# Substitutions in a minibinder against a DksA/TraR zinc finger protein

The starting design was a helical minibinder of 81 residues, modelled with three of its helices against a DksA/TraR C4-type zinc finger domain-containing protein from Candidatus Moranbacteria. Every structure and binding outcome described here comes from computational prediction, not measurement.

Target sequence: MSLTQEQLEHFKQKLLAEKSRLEDELSRFARKDESGDYHTEFPEDIGSRNDENASEVEEYADNLALEQSLEGQLREVNDALARIEKGTYGVCEKTGREIPLERLEAYPAARTVVDA

Starting binder: GASVEAEAEALFEKYKKAIRRLARKVLARSKEKISEDKKEMLQEILAILDAGDEEGFKKLYKLYKGDPAFEEFIEIIKKNQ

Predicted starting complex, target first:
């Protein structure tokens, strides 16, 4: 209840900018997958290859982790935008206390305060 | 104080890539149950580092200094370099 309309609009614009960045990042993964996806079977099919294939398996796992991370971040951004629409933005969902402005400035998707 | 900010600056400059990579891997292992607090911490780290926000990282470092999960995460980063 302490955020002004100006502050809410400020954080909304930060979240929208982050949303666009994340969507752009994720679109690059869709184009990459179009060209090379044989099967998503487990590594045992890959483990029959030489040492260079072991490096390719590690890179594949890294890319999957990146894609999953971006999807999670996008979900958090969308959830924060929904909280702005509902009027609950900026309030810790665990304790009901206000999330500090400096934390929202650095991470506008924050859901909670950090306990000391 | 000033030594905390210097620590954060060094981590940002030297370990940014390693921090991002480890945070992504921990989050991707969602079948390994991690607390919601740890999950939010890692997501916050990634959002700030992906944006290249050094000032945001300094604030995050100060906020999480002394938190056991954060300290363990940072120690793993330093040992693997």
């Amino acid at each position: 209840m302490s955020l002004t309309q100006e502050q809410l609009e400020h954080f909304k614009q930060k979240l929208l900018a982050e949303k666009s960045r994340l969507e752009d990042e994720l679109s690059r993964f869709a184009r990459k997958d179009e060209s090379g996806d044989y099967h998503t079977e487990f590594p045992e099919d890959i483990g029959s290859r030489n040492d260079e294939n072991a490096s390719e398996v590690e890179e594949y796992a890294d890319n999957l982790a990146l894609e999953q991370s971006l999807e999670g971040q996008l979900r958090e951004v969308n959830d924060a935008l929904a909280r702005i629409e509902k009027g609950t933005y900026g309030v810790c969902e665990k304790t009901g206390r206000e999330i500090p402005l400096e934390r929202l400035e650095a991470y506008p998707a924050a859901r909670t305060v950090v306990d000391a | 104080g000033a030594s905390v900010e210097a620590e954060a600056e060094a981590l940002f400059e030297k370990y940014k890539k390693a921090i991002r990579r480890l945070a992504r891997k921990v989050l991707a292992r969602s079948k390994e149950k991690i607390s919601e607090d740890k999950k939010e911490m890692l997501q916050e780290i990634l959002a700030i580092l992906d944006a290249g926000d050094e000032e945001g990282f300094k604030k995050l470092y100060k906020l999480y200094k002394g938190d056991p999960a954060f300290e363990e995460f940072i120690e793993i980063i330093k040992k693997n370099q």

Binder helix 1 lay along a target helix. Its R21 formed salt bridges with target E58 and D62, its K25 paired with target D62, and its R24 and A28 covered the surface around target A65. On helix 2, D37 paired with target K94, E40 and E44 converged on target R103, Q43 touched target E76, and A47 and I48 rested against target Y107 and A106, respectively. Helix 3 brought L63 and Y64 up to target V114.

Each mutant was built on and compared with the baseline, the best design up to that point.

## A28L/Q43I/L63D

The binder substitutions A28L/Q43I/L63D gave a large predicted loss of affinity. The original side chains had touched target A65, E76 and R103/V114, respectively, and the mutant could not be placed reliably. Putting a charge where L63 met a valine may have been costly, but this mutant did not separate the three changes.

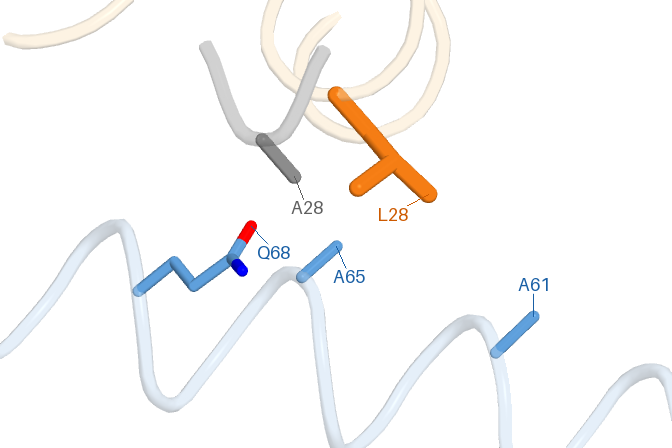
A28L beside target A61, A65 and Q68, with the old side chain gray, the new one orange and target residues blue. Throughout, dashed lines are the polar contacts of just the one model drawn; the text goes by what most predictions agree on, which may be fewer bonds.

## D50E

D50E, on helix 2, was expected to reduce affinity sharply. The aspartate had hydrogen-bonded to target Q73; the glutamate kept that bond and added a salt bridge to target R21. These contacts do not explain the loss, and they show that an extra ion pair is no guarantee of a better design.

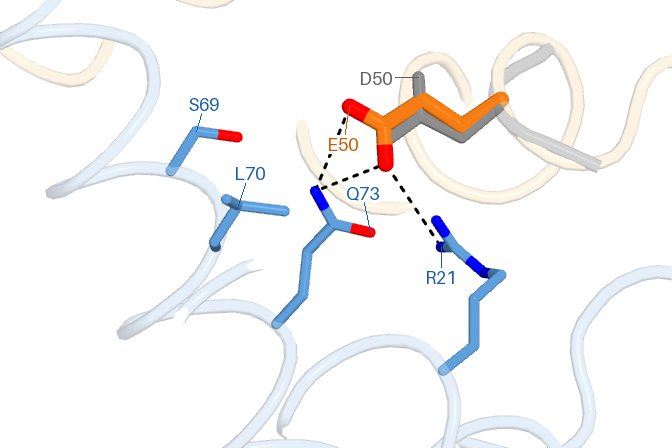
D50E with target R21, S69, L70 and Q73.

## Q43Y

Q43Y, also on helix 2, brought a predicted gain and became the baseline. Glutamine had touched only target E76, whereas tyrosine lay across target G72, Q73 and E76. A glycine leaves an open patch on a helix, which a flat ring probably covered better. Nearby, binder E36 gained a backbone hydrogen bond to target R111, and binder E40 gained one to the backbone of target T112.

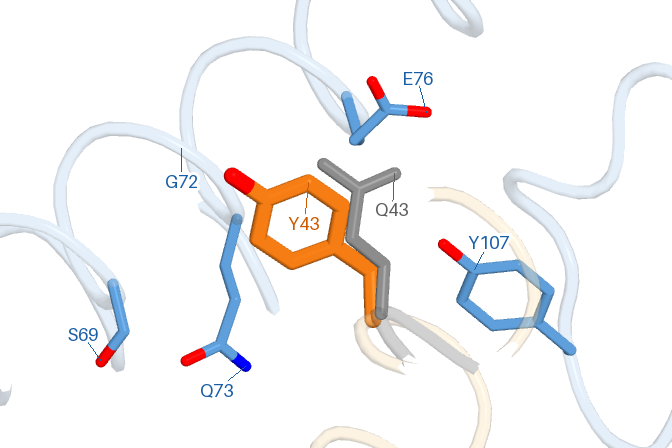
Q43Y among target S69, G72, Q73, E76 and Y107.

## Y43F/E44D/L46V

Y43F/E44D/L46V was predicted to be very harmful. No dependable binding mode emerged. In the baseline, E44 had paired with target R103 while leaning on target Y107, and L46 had touched target Q73. Shortening both could have put those partners out of reach, and aspartate and valine are also poorer helix formers. The share due to Y43F could not be judged here.

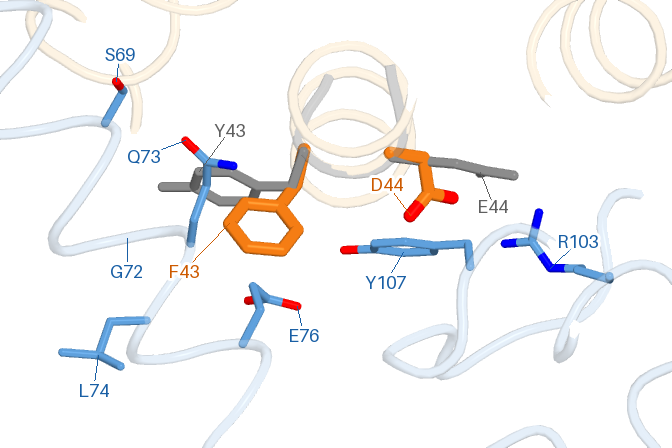
Y43F and E44D, superimposed on the baseline pose, with target S69, G72, Q73, L74, E76, R103 and Y107.

## Y43S/E44L/K59E

A large predicted loss followed from Y43S/E44L/K59E. The complex was too uncertain to read, so only the old contacts offer clues. Serine removed the ring over target G72, leucine removed a charge facing target R103, and K59E turned a salt bridge between helix 3 and target E102 into a likely repulsion. Any of these could have contributed.

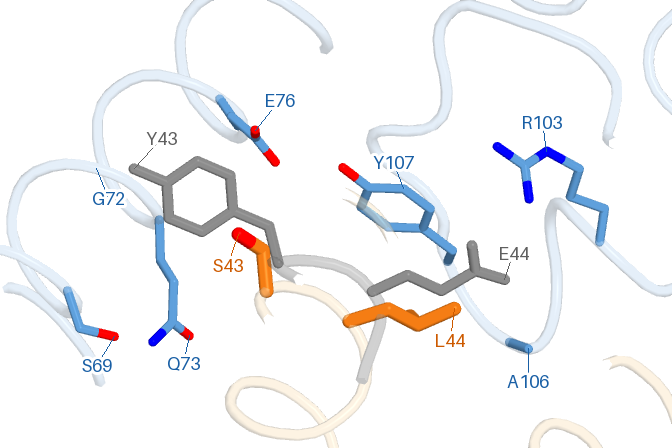
Y43S and E44L near target G72, Q73, E76, R103, A106 and Y107.

## Y43F

By itself, Y43F was predicted to be harmless but no improvement, so tyrosine stayed. Phenylalanine covered the same target residues, G72, Q73 and E76, suggesting that the ring mattered and the hydroxyl was dispensable. The loss with Y43F/E44D/L46V therefore probably involved E44D, L46V or both.

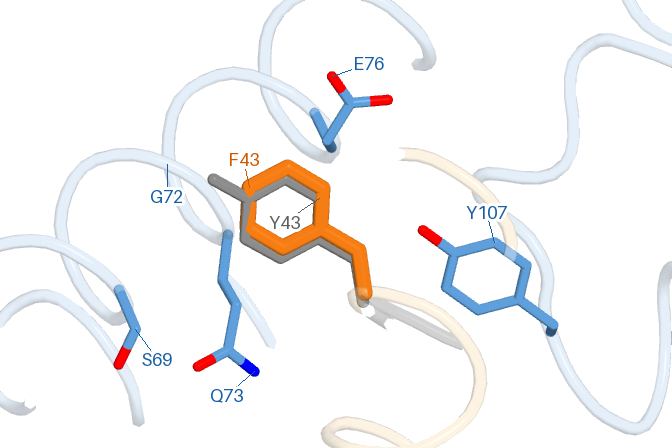
Y43F with target S69, G72, Q73, E76 and Y107.

## E40K

The charge reversal E40K was expected to hurt badly. This helix 2 glutamate had formed a salt bridge with target R103 and hydrogen bonds with the backbone of target R111 and T112 and the T112 side chain. With lysine, the binder found no convincing placement. A site offering an arginine and hydrogen-bond donors suits a carboxylate, and presumably rejected a cation that cannot accept such bonds.

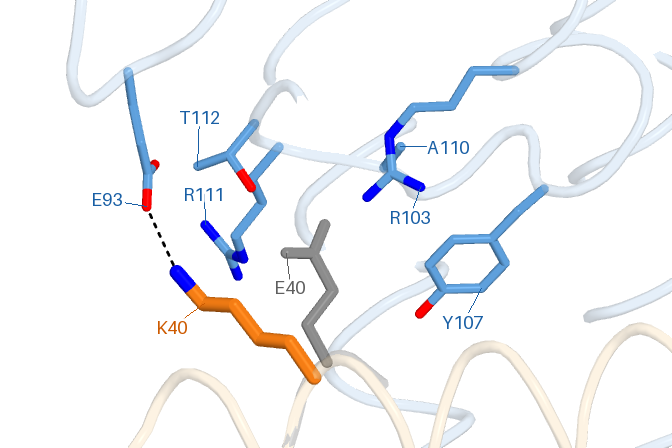
E40K amid target E93, R103, Y107, A110, R111 and T112.

## A28L

A28L alone was expected to enhance affinity, and it joined Q43Y in the baseline. From helix 1, alanine had reached only target A65, while leucine extended to target L64 and Q68 as well. The extra nonpolar burial apparently outweighed the disappearance of the salt bridge from binder K59 to target E102. In hindsight, Q43I or L63D was the likelier problem in the first mutant, although the background differed.

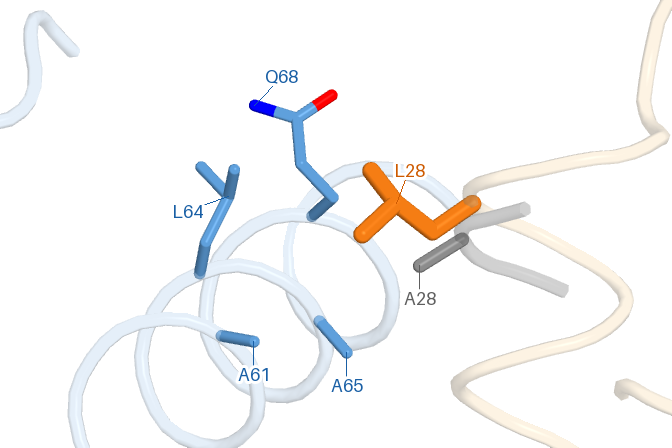
A28L with target A61, L64, A65 and Q68.

## D53N

D53N left predicted affinity about where it was and was not kept at this point. Neither side chain at this binder loop position held a steady contact with the target. Elsewhere, binder Y64 gained a hydrogen bond to target R103, and binder K31 no longer sat near the like charge of target R75, without evident benefit.

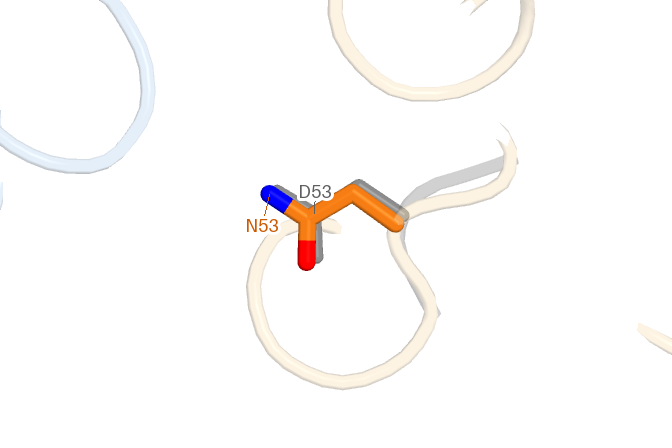
D53N, with no target residue near enough to be drawn.

## K31E/E40A/I48E

For K31E/E40A/I48E, the prediction was a severe loss. E31, in a binder loop, replaced the like-charge approach to target R75 with a salt bridge, but A40 made none of the glutamate's contacts with target R103, R111 and T112. I48 had only grazed target A106, and E48 merely brushed target A106 and Y107. Binder D37 also lost its packing against target K94. Given the E40K result, removal of the carboxylate at 40 is the leading suspect, though it was not isolated here.

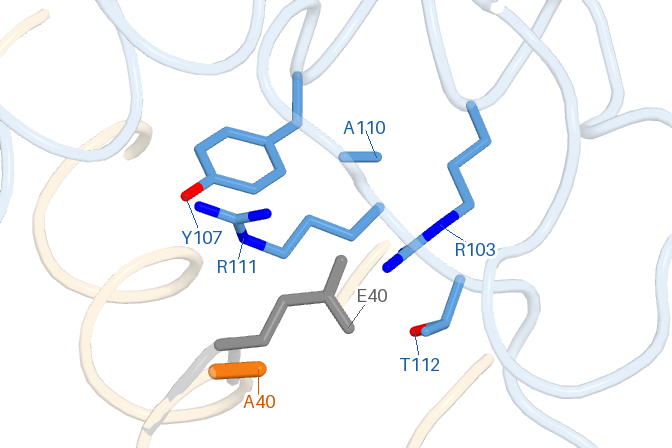
E40A beside target R103, Y107, A110, R111 and T112.

## R24F/K31E/E40Q

R24F/K31E/E40Q was expected to reduce affinity greatly. Binder R24 had stretched across target A65, L66 and S69, and no trustworthy complex showed whether phenylalanine could do the same. Glutamine at 40 preserves size and some hydrogen bonding but cannot form the salt bridge to target R103. That fits a need for negative charge there, although the other substitutions may have contributed.

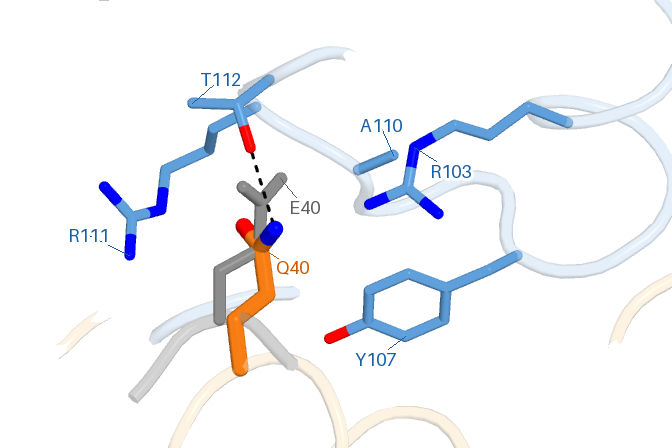
E40Q with target R103, Y107, A110, R111 and T112.

## R24F/L46R/Y64P

Combining R24F, L46R and Y64P was predicted to be highly harmful. The binder's position became uncertain. Besides replacing R24, the mutant put a charge at 46, where leucine had lightly touched target S69 and Q73, and removed the ring that met target V114. Proline lacks the backbone NH that a helix needs and may have distorted helix 3, but the cause could not be pinned to one substitution.

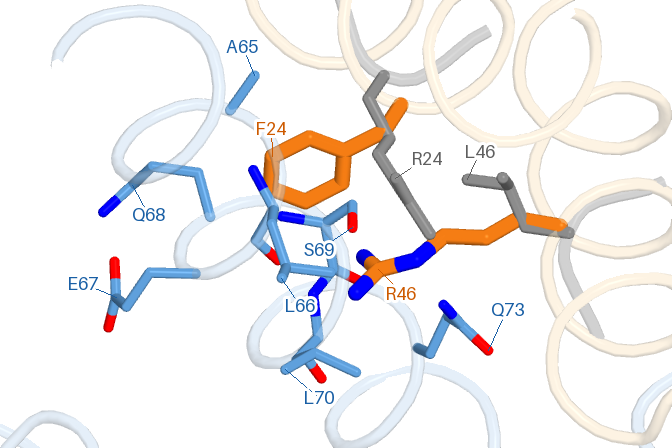
R24F and L46R, overlaid on the baseline pose, with target A65 through L70 and Q73.

## E40K/Y43W/A47G

E40K/Y43W/A47G produced a large predicted loss. It had no reliable docking geometry, and E40K had already been enough to cause that. Glycine also removed the methyl group resting on target Y107 and may have loosened helix 2. Whether tryptophan could cover target G72, Q73 and E76 as tyrosine did remained open.

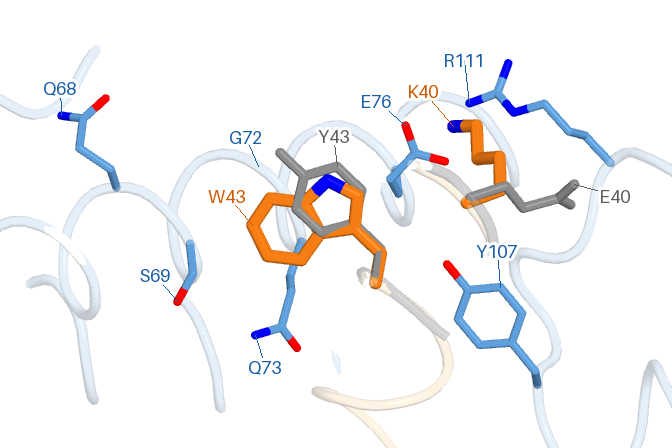
E40K and Y43W, placed on the baseline pose, with target Q68, S69, G72, Q73, E76, Y107 and R111.

## L60A

L60A, in helix 3, was expected to hurt. Neither leucine nor alanine made steady contact with the target, and the one change elsewhere, binder K31 parting from target R75, does not explain a loss. The leucine may instead have supported the packing of the binder's own helices.

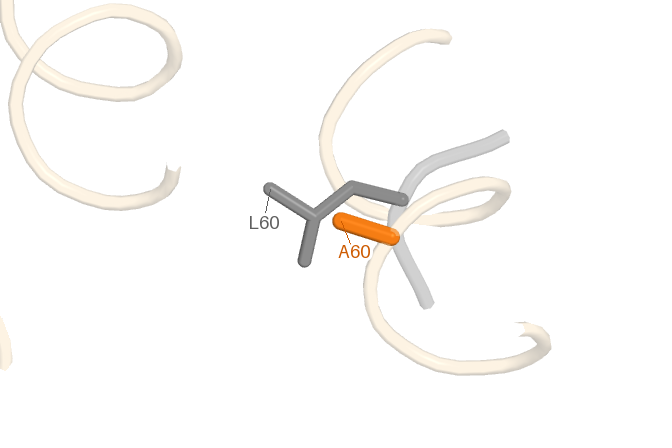
L60A, with no target residue within drawing distance.

## D67L

D67L was predicted to be roughly neutral, and the baseline stood. The aspartate, in the loop after helix 3, had no persistent partner on the target, whereas leucine reached target V114 and A116. This contact at the very end of the target chain was perhaps too exposed to count for much.

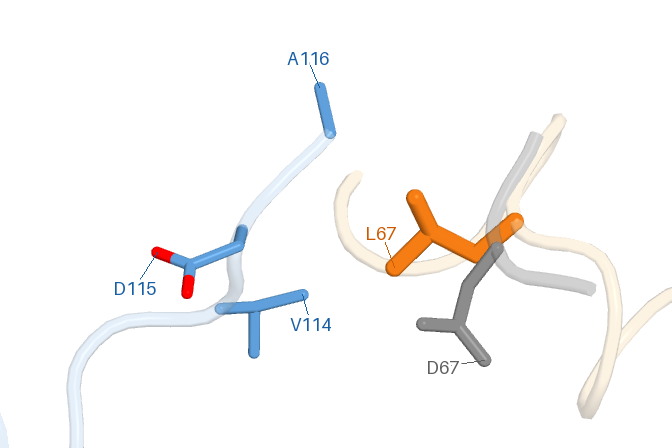
D67L next to target V114, D115 and A116.

## D53N/K59V/D67L

Together, D53N/K59V/D67L were expected to help, and all three were carried forward. K59 had lacked a steady partner since A28L, but valine sat against target E102 and A106. N53 skimmed target A106, and L67 met target D115. Binder I48 settled against target A106 and binder Y64 hydrogen-bonded to target R103, while binder D37 lost packing with target K94 but still formed its salt bridge.

Since D53N and D67L were each neutral alone, it is tempting to credit the compact valine with seating helix 3 more snugly. K59V was never tested alone, however, and the gain may have required the combination.

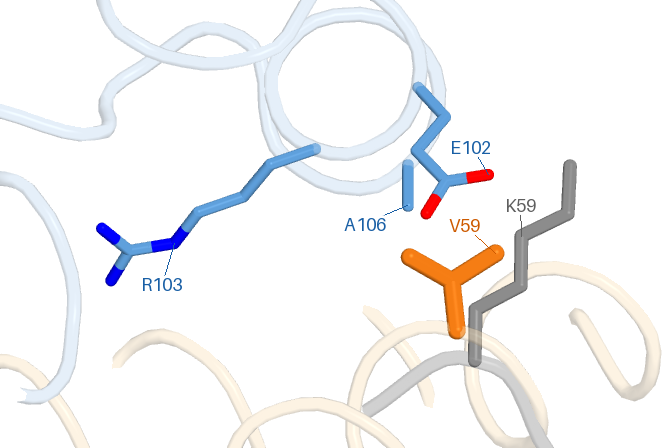
K59V with target E102, R103 and A106.

## The resulting design: A28L/Q43Y/D53N/K59V/D67L

The best design overall carried these five substitutions. Its interface was modelled with confidence, and it showed a large predicted gain over the start.

Final binder: GASVEAEAEALFEKYKKAIRRLARKVLLRSKEKISEDKKEMLYEILAILDAGNEEGFKVLYKLYKGLPAFEEFIEIIKKNQ

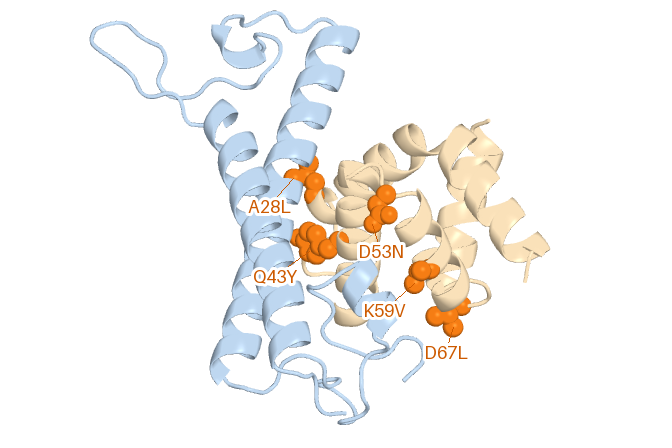
The whole final complex, with the target pale blue, the binder pale orange and side chains that differ from the start as orange spheres.

## What this target wants from a binder

The predictions favored an acidic helix 2 facing target R103. The clearest case was glutamate at binder position 40, which also engaged the target's R111/T112 loop; every mutant that replaced it fared far worse. E44 looked important too, though it was changed only in combinations. At binder position 50, facing target Q73, aspartate was strongly preferred to glutamate.

Around that polar center, the models favored fuller packing: an aromatic ring at binder 43 over target G72, Q73 and E76, and leucine at binder 28 against target L64, A65 and Q68. Valine at binder 59, facing target E102 and A106, was favored in company with N53 and L67. The best design also retained binder R21 opposite target E58 and D62, and binder L63 and Y64 against target V114.

The predictions argued against reversing or removing the charge at binder 40, lengthening D50, and trimming L60, even though that leucine made no steady target contact. More tentatively, they discouraged proline or glycine in the contacting helices and charges in place of nonpolar interface residues.